Engineer: The target is bacterial L-fuculose-phosphate aldolase, with this sequence: MDIAKEMIQTGVSMVKSGLVKGTWGNISIRHGENMWITPSGIAYGDLTPEDIAVVEIITGKQVGGRQKPSSEIPLHLIIYQNLEEVHSIVHTHSIYASAFAAMQEEIPCYTEDHAQIIGGSIPVAKYAFPGTTALAENVLRIFRRDRYAGLMAKHGLVTIGRSLREAWTAAEIAEKSAQVASVIRGMGKNPKPIEEEEIAQMRKIYLESYSKEIIKF

The starting minibinder is: SEEEFERRKAAYDQRLDALWDELLAALRSGKPVSEDLHRQIRETSDRLDDVKVEQIEARRAARQ

A model of the two together, with the target as the first chain:
Amino acid sequence: MDIAKEMIQTGVSMVKSGLVKGTWGNISIRHGENMWITPSGIAYGDLTPEDIAVVEIITGKQVGGRQKPSSEIPLHLIIYQNLEEVHSIVHTHSIYASAFAAMQEEIPCYTEDHAQIIGGSIPVAKYAFPGTTALAENVLRIFRRDRYAGLMAKHGLVTIGRSLREAWTAAEIAEKSAQVASVIRGMGKNPKPIEEEEIAQMRKIYLESYSKEIIKF
Amino acid sequence: SEEEFERRKAAYDQRLDALWDELLAALRSGKPVSEDLHRQIRETSDRLDDVKVEQIEARRAARQ
């Protein structure tokens, strides 16, 4: 129950900030052998904790909640099954990130907050029909290198994190990074992104600092 | 040296790609992905990132 309430509160905040529109997107949290995942088609402000689906990660079987999980469950399952440190996934259709997904162009790492919270550039997963295992596998390929964000071609943004707060923050920064990249392109410029070695150092500092603060709680 | 760092990154990068190819092949064939494979991926990824951090630290030390 506390997990479902946290998900609903975060979803409401995402709508208020403009990161999510209406009922679009989905959120999940891993806890133990299960994941809590939002259903399709219900606005975050209308959800009750009982509406959140509980799914066993290994089998993909629903073991709780009164609503069917999001149709994008294959995406969430394959990530949790293969990336042990991932404890939350956020999927959005935010405007600037969606523009890059439509163009099928990566979002470069131009800023330090991107380097810290996301890591490397935000690449585009090869297109596959939404809700399929093919799309889920293509998205998993994004995370072969350390990063917390990826785009799904012609679809939207996916972010991951060690907590819902972290995955949410990655989604906010990914959208900001997409907007920054759009503005730079509009200026007719193509500056050099932050070098990968510099990103790795900033990323390491962030990951180690964030872990220490989580432990304090 | 920069050349040594580039060689080390390339070696870990190639190994990491090979491990991920193995993982994705197992997923496509419906075979279980072993815990040992996941462990090797995590360890190789960590080592690649460590080389990158070592490299930028060496660059900064050389400028001073």

Analyst: All structures and binding outcomes here are computational estimates, and none has been measured.

Engineer: How does W20F+R42K+Q55E fare? In the binder's first helix, W20 rests against target L83, L140 and R144. In its second, R42 forms a salt bridge with target E84, and Q55 lies against E197.

Analyst: It underperforms the starting design by a wide margin in silico, with no reliable placement on the target. A smaller ring at 20 or an acid beside E197 could be responsible, but this variant cannot separate the changes.

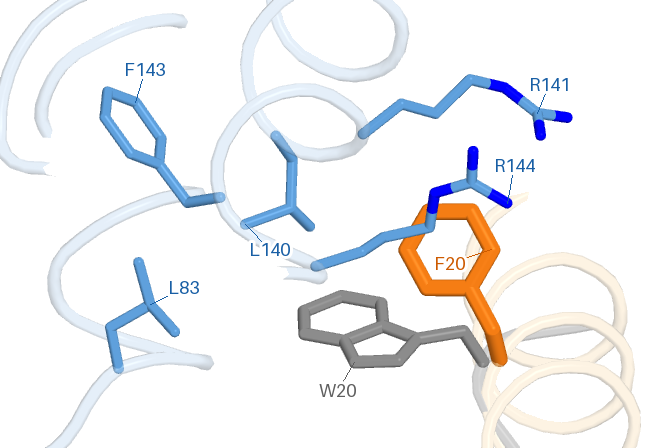
W20F overlaid on the earlier pose near target L83, L140 and R144, with the old side chain gray, the new one orange and target residues blue. In every panel, a dashed line is a polar contact in that particular model; the description keeps to bonds found in a majority of the models.

Engineer: What about D13R+L24F+R59W? Binder D13 pairs with target R145 and hydrogen-bonds to it through the backbone, L24 touches R141, and R59 forms salt bridges with E195 and E197.

Analyst: The combination is predicted to boost binding and becomes the running best. R13 now pairs with target E196, F24 spreads across E137, L140, R141 and R144, and W59 lies against E197. The aromatic rings may cover more surface, including the nonpolar stems of charged side chains, though no one change can take the credit.

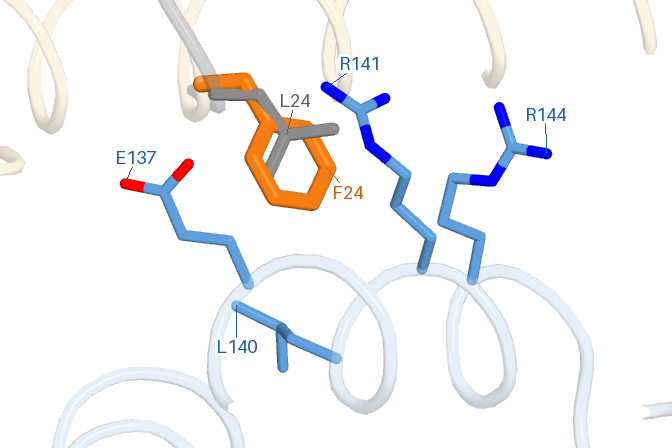
L24F beside target E137, L140, R141 and R144.

Engineer: And E57M? Binder E57, in the second helix, only grazes target Q201.

Analyst: Predicted binding is essentially unchanged, so the change is dropped. Methionine also just brushes Q201, suggesting a peripheral position. Elsewhere, binder H38 and D50 gain polar contacts with target E84 and K204, while binder R28 loses its salt bridge to E137.

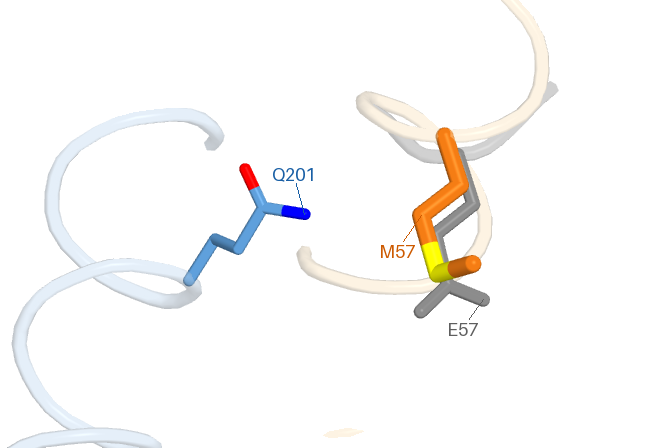
E57M near target Q201.

Engineer: What does W20F do alone? In the running best, the tryptophan sits against target L83, L140 and R144 and hydrogen-bonds to the R144 backbone.

Analyst: It is predicted to diminish binding sharply, leaving no dependable pose. Phenylalanine is aromatic, but it is smaller and lacks the indole NH, so it probably cannot fill the site in the same way.

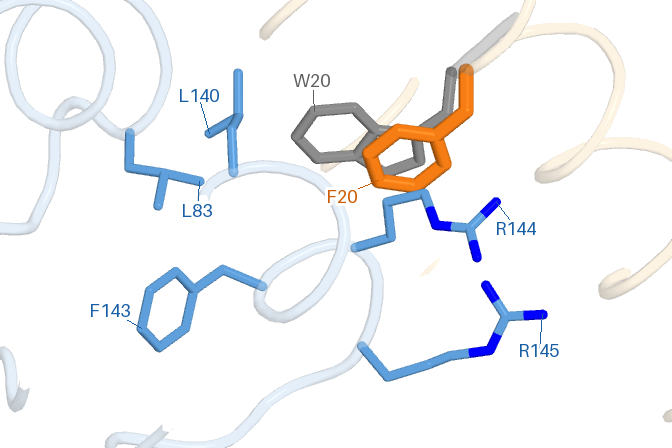
W20F overlaid on the earlier pose, among target L83, L140, F143, R144 and R145.

Engineer: Then W20Q, replacing that same ring between target L83, L140 and R144?

Analyst: This variant also underperforms badly in silico, and its position on the target is uncertain. Glutamine can donate a hydrogen bond but has no broad nonpolar face. Together with the phenylalanine result, that suggests the site needs tryptophan's size and shape.

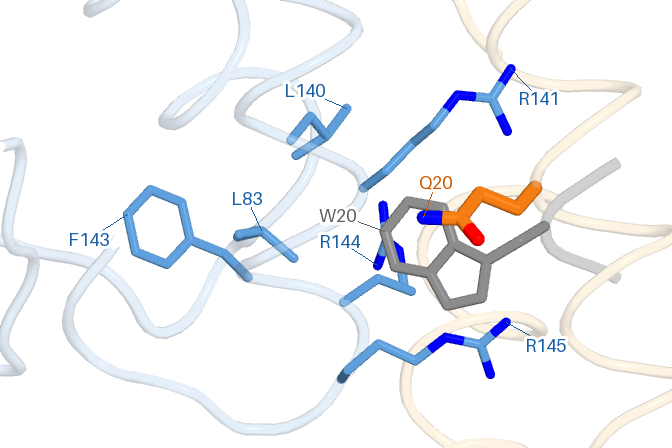
W20Q with target L83, L140, F143 and R144.

Engineer: How about I56S? Binder I56, in the second helix, contacts target E197, E198 and Q201.

Analyst: It outperforms the running best in silico and takes its place. Serine still touches E197 and Q201 and adds a hydrogen bond to Q201. Binder V53 now reaches target K204, and W59 reaches E198. A small polar residue plausibly suits this polar helix and lets its neighbors settle closer.

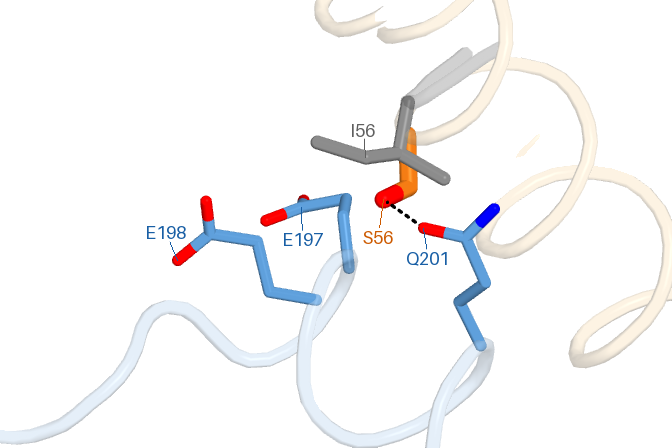
I56S facing target E197, E198 and Q201.

Engineer: What happens with L27F+E57M+R60K? Binder L27 lightly touches target I78, N82, E137 and L140, while E57 and R60 skim Q201.

Analyst: A large drop in binding is predicted, so I keep the running best. F27 lies against target I78, T133, E137 and L140, K60 hydrogen-bonds to Q201, and M57 stays marginal. Binder D17 gains a salt bridge to target R144, but W20 loses its hydrogen bond to that residue and F24 loses contact with it. The larger ring may displace the first helix, although its effect is not isolated.

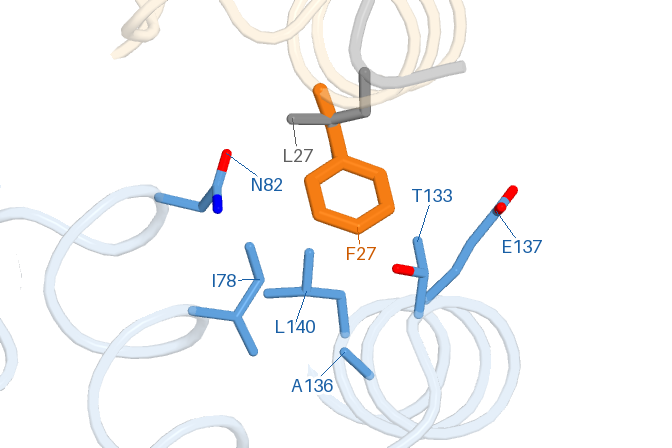
L27F among target I78, N82, T133, E137 and L140.

Engineer: And L16N? Binder L16, in the first helix, leans on target R145.

Analyst: It performs about the same in silico and is not kept. Asparagine hydrogen-bonds to R145, perhaps offsetting the lost packing, while binder R13 ends up near that like charge. The W20 hydrogen bond and F24 contact with target R144 disappear here too, so losing them need not be costly.

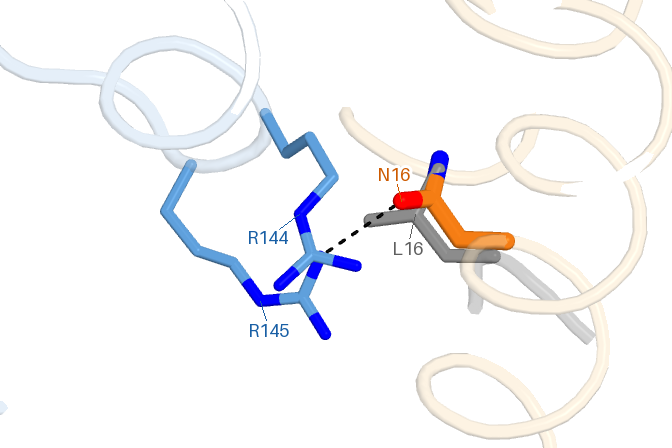
L16N beside target R144 and R145.

Engineer: What of K9Q+K52R+E57S? Binder K9 pairs with target E197. K52 lies along E196, E197 and A200 and forms a salt bridge with E196, while E57 hardly reaches Q201.

Analyst: The variant falls far short of the running best in silico, with no trustworthy pose. Removing K9's charge beside an acidic patch could hurt, as could arginine's bulkier tip at 52, but the cause is unresolved.

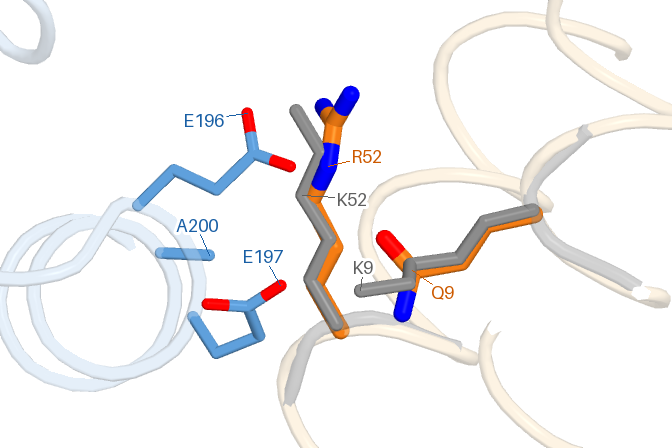
K52R and K9Q overlaid on the earlier pose, near target E196, E197 and A200.

Engineer: How does R13L+K52Q+E57D compare? Binder R13 and K52 both pair with target E196, K52 also touches E197 and A200, and E57 grazes Q201.

Analyst: These changes are predicted to diminish binding greatly, and no convincing complex emerges. They remove both positive partners of E196, which may leave that acid poorly matched.

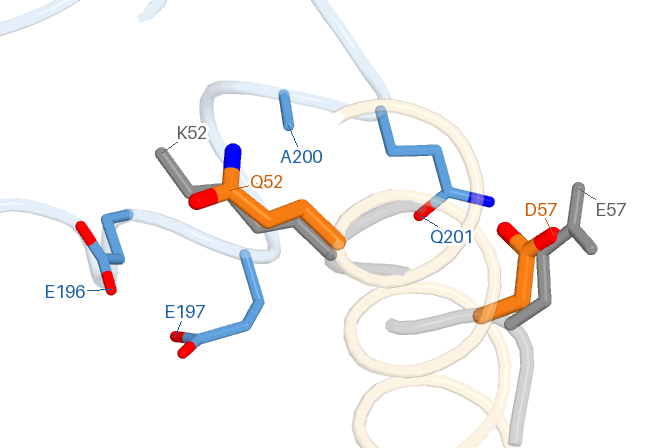
K52Q and E57D overlaid on the earlier pose, near target E196, E197, A200 and Q201.

Engineer: Consider R13F+L16F+W20F. Binder R13 pairs with target E196, L16 touches R145, and W20 occupies its site by L83, L140 and R144.

Analyst: It underperforms heavily in silico and has no reliable pose. W20F alone does the same, so this says little about the other phenylalanines, except that they do not compensate.

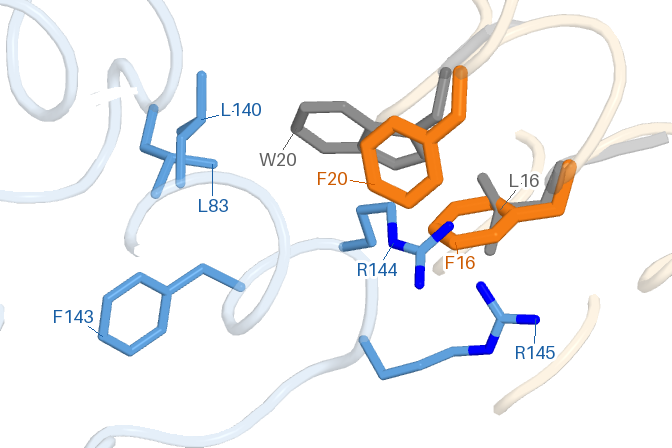
W20F and L16F overlaid on the earlier pose, near target L83, L140, R144 and R145.

Engineer: And E6I+L16R+L48E? Binder E6 sits near the like charge of target E197, L16 rests on R145, and L48 just reaches R145.

Analyst: Predicted binding falls steeply, with no clear placement. R16 might repel target R145, and E48 might disturb packing between the binder's helices. Without a pose or separate variants, both remain guesses.

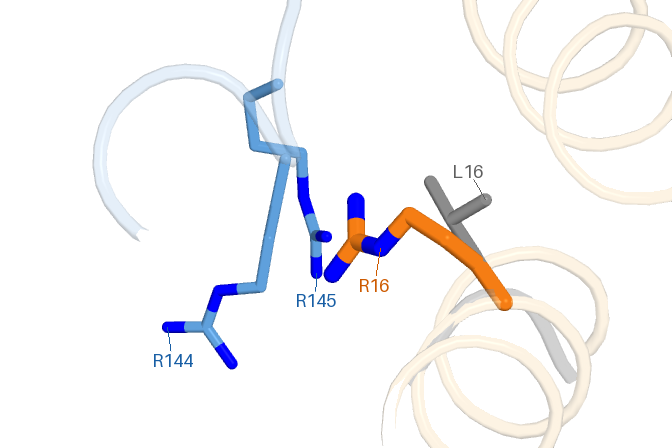
L16R overlaid on the earlier pose, beside target R144 and R145.

Engineer: What about W20E, replacing the ring that contacts target L83, L140 and R144?

Analyst: It is predicted to diminish binding severely. E20 lies against target R145 and forms a salt bridge with it, but the tryptophan's contacts are gone, as is the hydrogen bond from binder H38 to target N82. A charge pair apparently cannot replace the large ring.

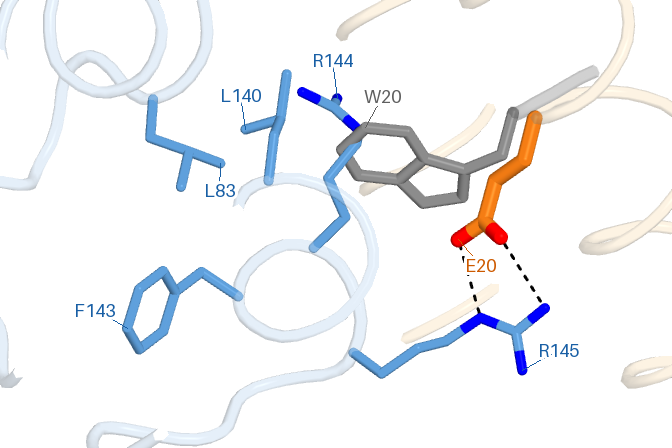
W20E near target L83, L140, R144 and R145.

Engineer: How does D17A do? Binder D17, a helical turn from W20, forms a salt bridge with target R145.

Analyst: It underperforms by a large margin in silico, with no dependable pose. Since this is the only change, the aspartate seems important, probably because its charge complements the target loop carrying R144 and R145.

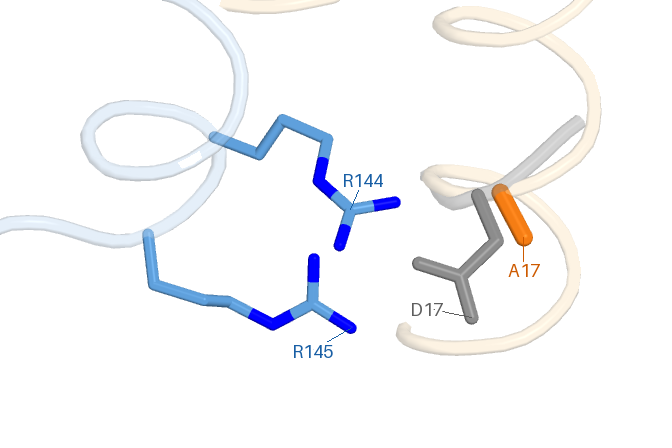
D17A overlaid on the earlier pose, beside target R144 and R145.

Engineer: And R13D+F24L+K52M? Binder R13 pairs with target E196, and F24 covers E137, L140, R141 and R144. K52 pairs with E196 and also touches E197 and A200.

Analyst: The variant is predicted to diminish binding markedly and finds no reliable placement. Again E196 loses both positive partners, now with an acid at 13, and the side chain at 24 shrinks. Any of these could contribute.

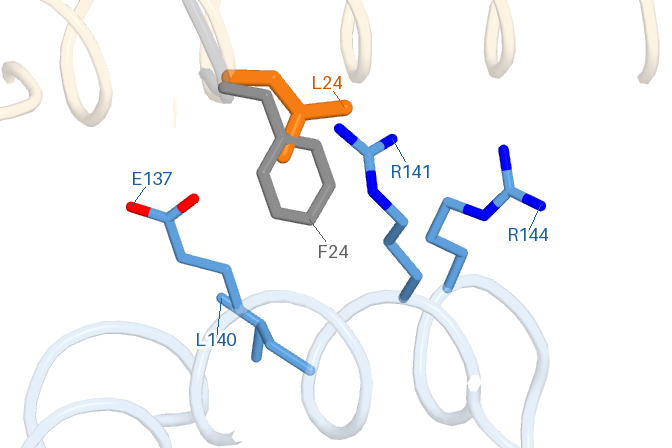
F24L overlaid on the earlier pose, by target E137, L140, R141 and R144.

Engineer: What does R28E+K52L+R60Q give? Binder R28 has no consistent target contact, K52 lies along E196, E197 and A200 while pairing with E196, and R60 brushes Q201.

Analyst: It outperforms the running best in silico and replaces it. L52 keeps the packing without the salt bridge, and Q60 hydrogen-bonds to target Q201. A charge at 52 is therefore dispensable here, perhaps because R13 still pairs with E196. However, E28 sits near the like charge of target E137, and binder L16 and F24 lose contact with R145 and R144, respectively. The contacts only partly explain the gain.

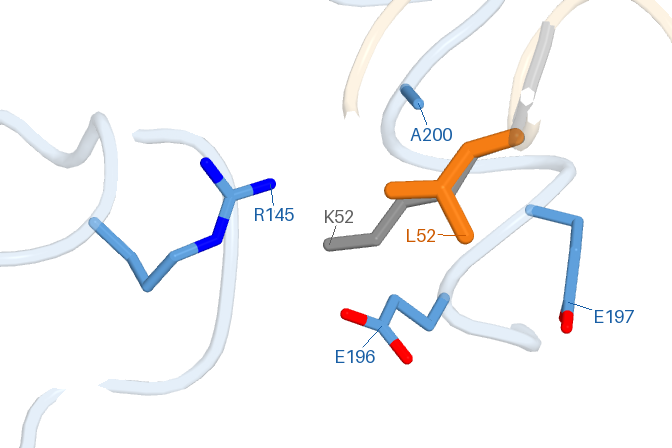
K52L with target R145, E196, E197 and A200.

Engineer: Which design is best overall?

Analyst: That one, carrying D13R+L24F+R28E+K52L+I56S+R59W+R60Q. It far outperforms the start in silico, with a confidently predicted interface: SEEEFERRKAAYRQRLDALWDELFAALESGKPVSEDLHRQIRETSDRLDDVLVEQSEAWQAARQ

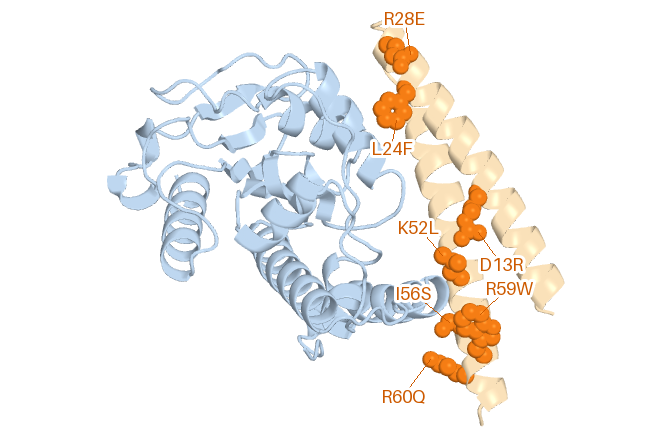
The final complex, with the target pale blue, the binder pale orange and side chains that differ from the start as orange spheres.

Engineer: What does this target want from a binder?

Analyst: The predictions most clearly favor tryptophan at binder position 20, against target L83, L140 and R144. They also favor keeping D17, although the final model pairs target R145 with binder D49 instead. Phenylalanine at 24 extends the packing over target E137, L140 and R141, while binder H38 and R42 supply polar contacts around target N82 and E84.

Along the target's acidic helix, the favored design offers positive K9 and R13 to E197 and E196, nonpolar L52, V53 and W59 for packing, and S56 and Q60 for hydrogen bonds to Q201. Of these, only the small polar residue at 56 shows a predicted benefit on its own. Position 57 tolerates methionine, and 16 tolerates asparagine.

The predictions argue against replacing W20 or removing D17's charge. More tentatively, since the evidence comes from combined changes, they disfavor extra bulk at 27, a positive residue at 16, and leaving target E196 without a positive partner.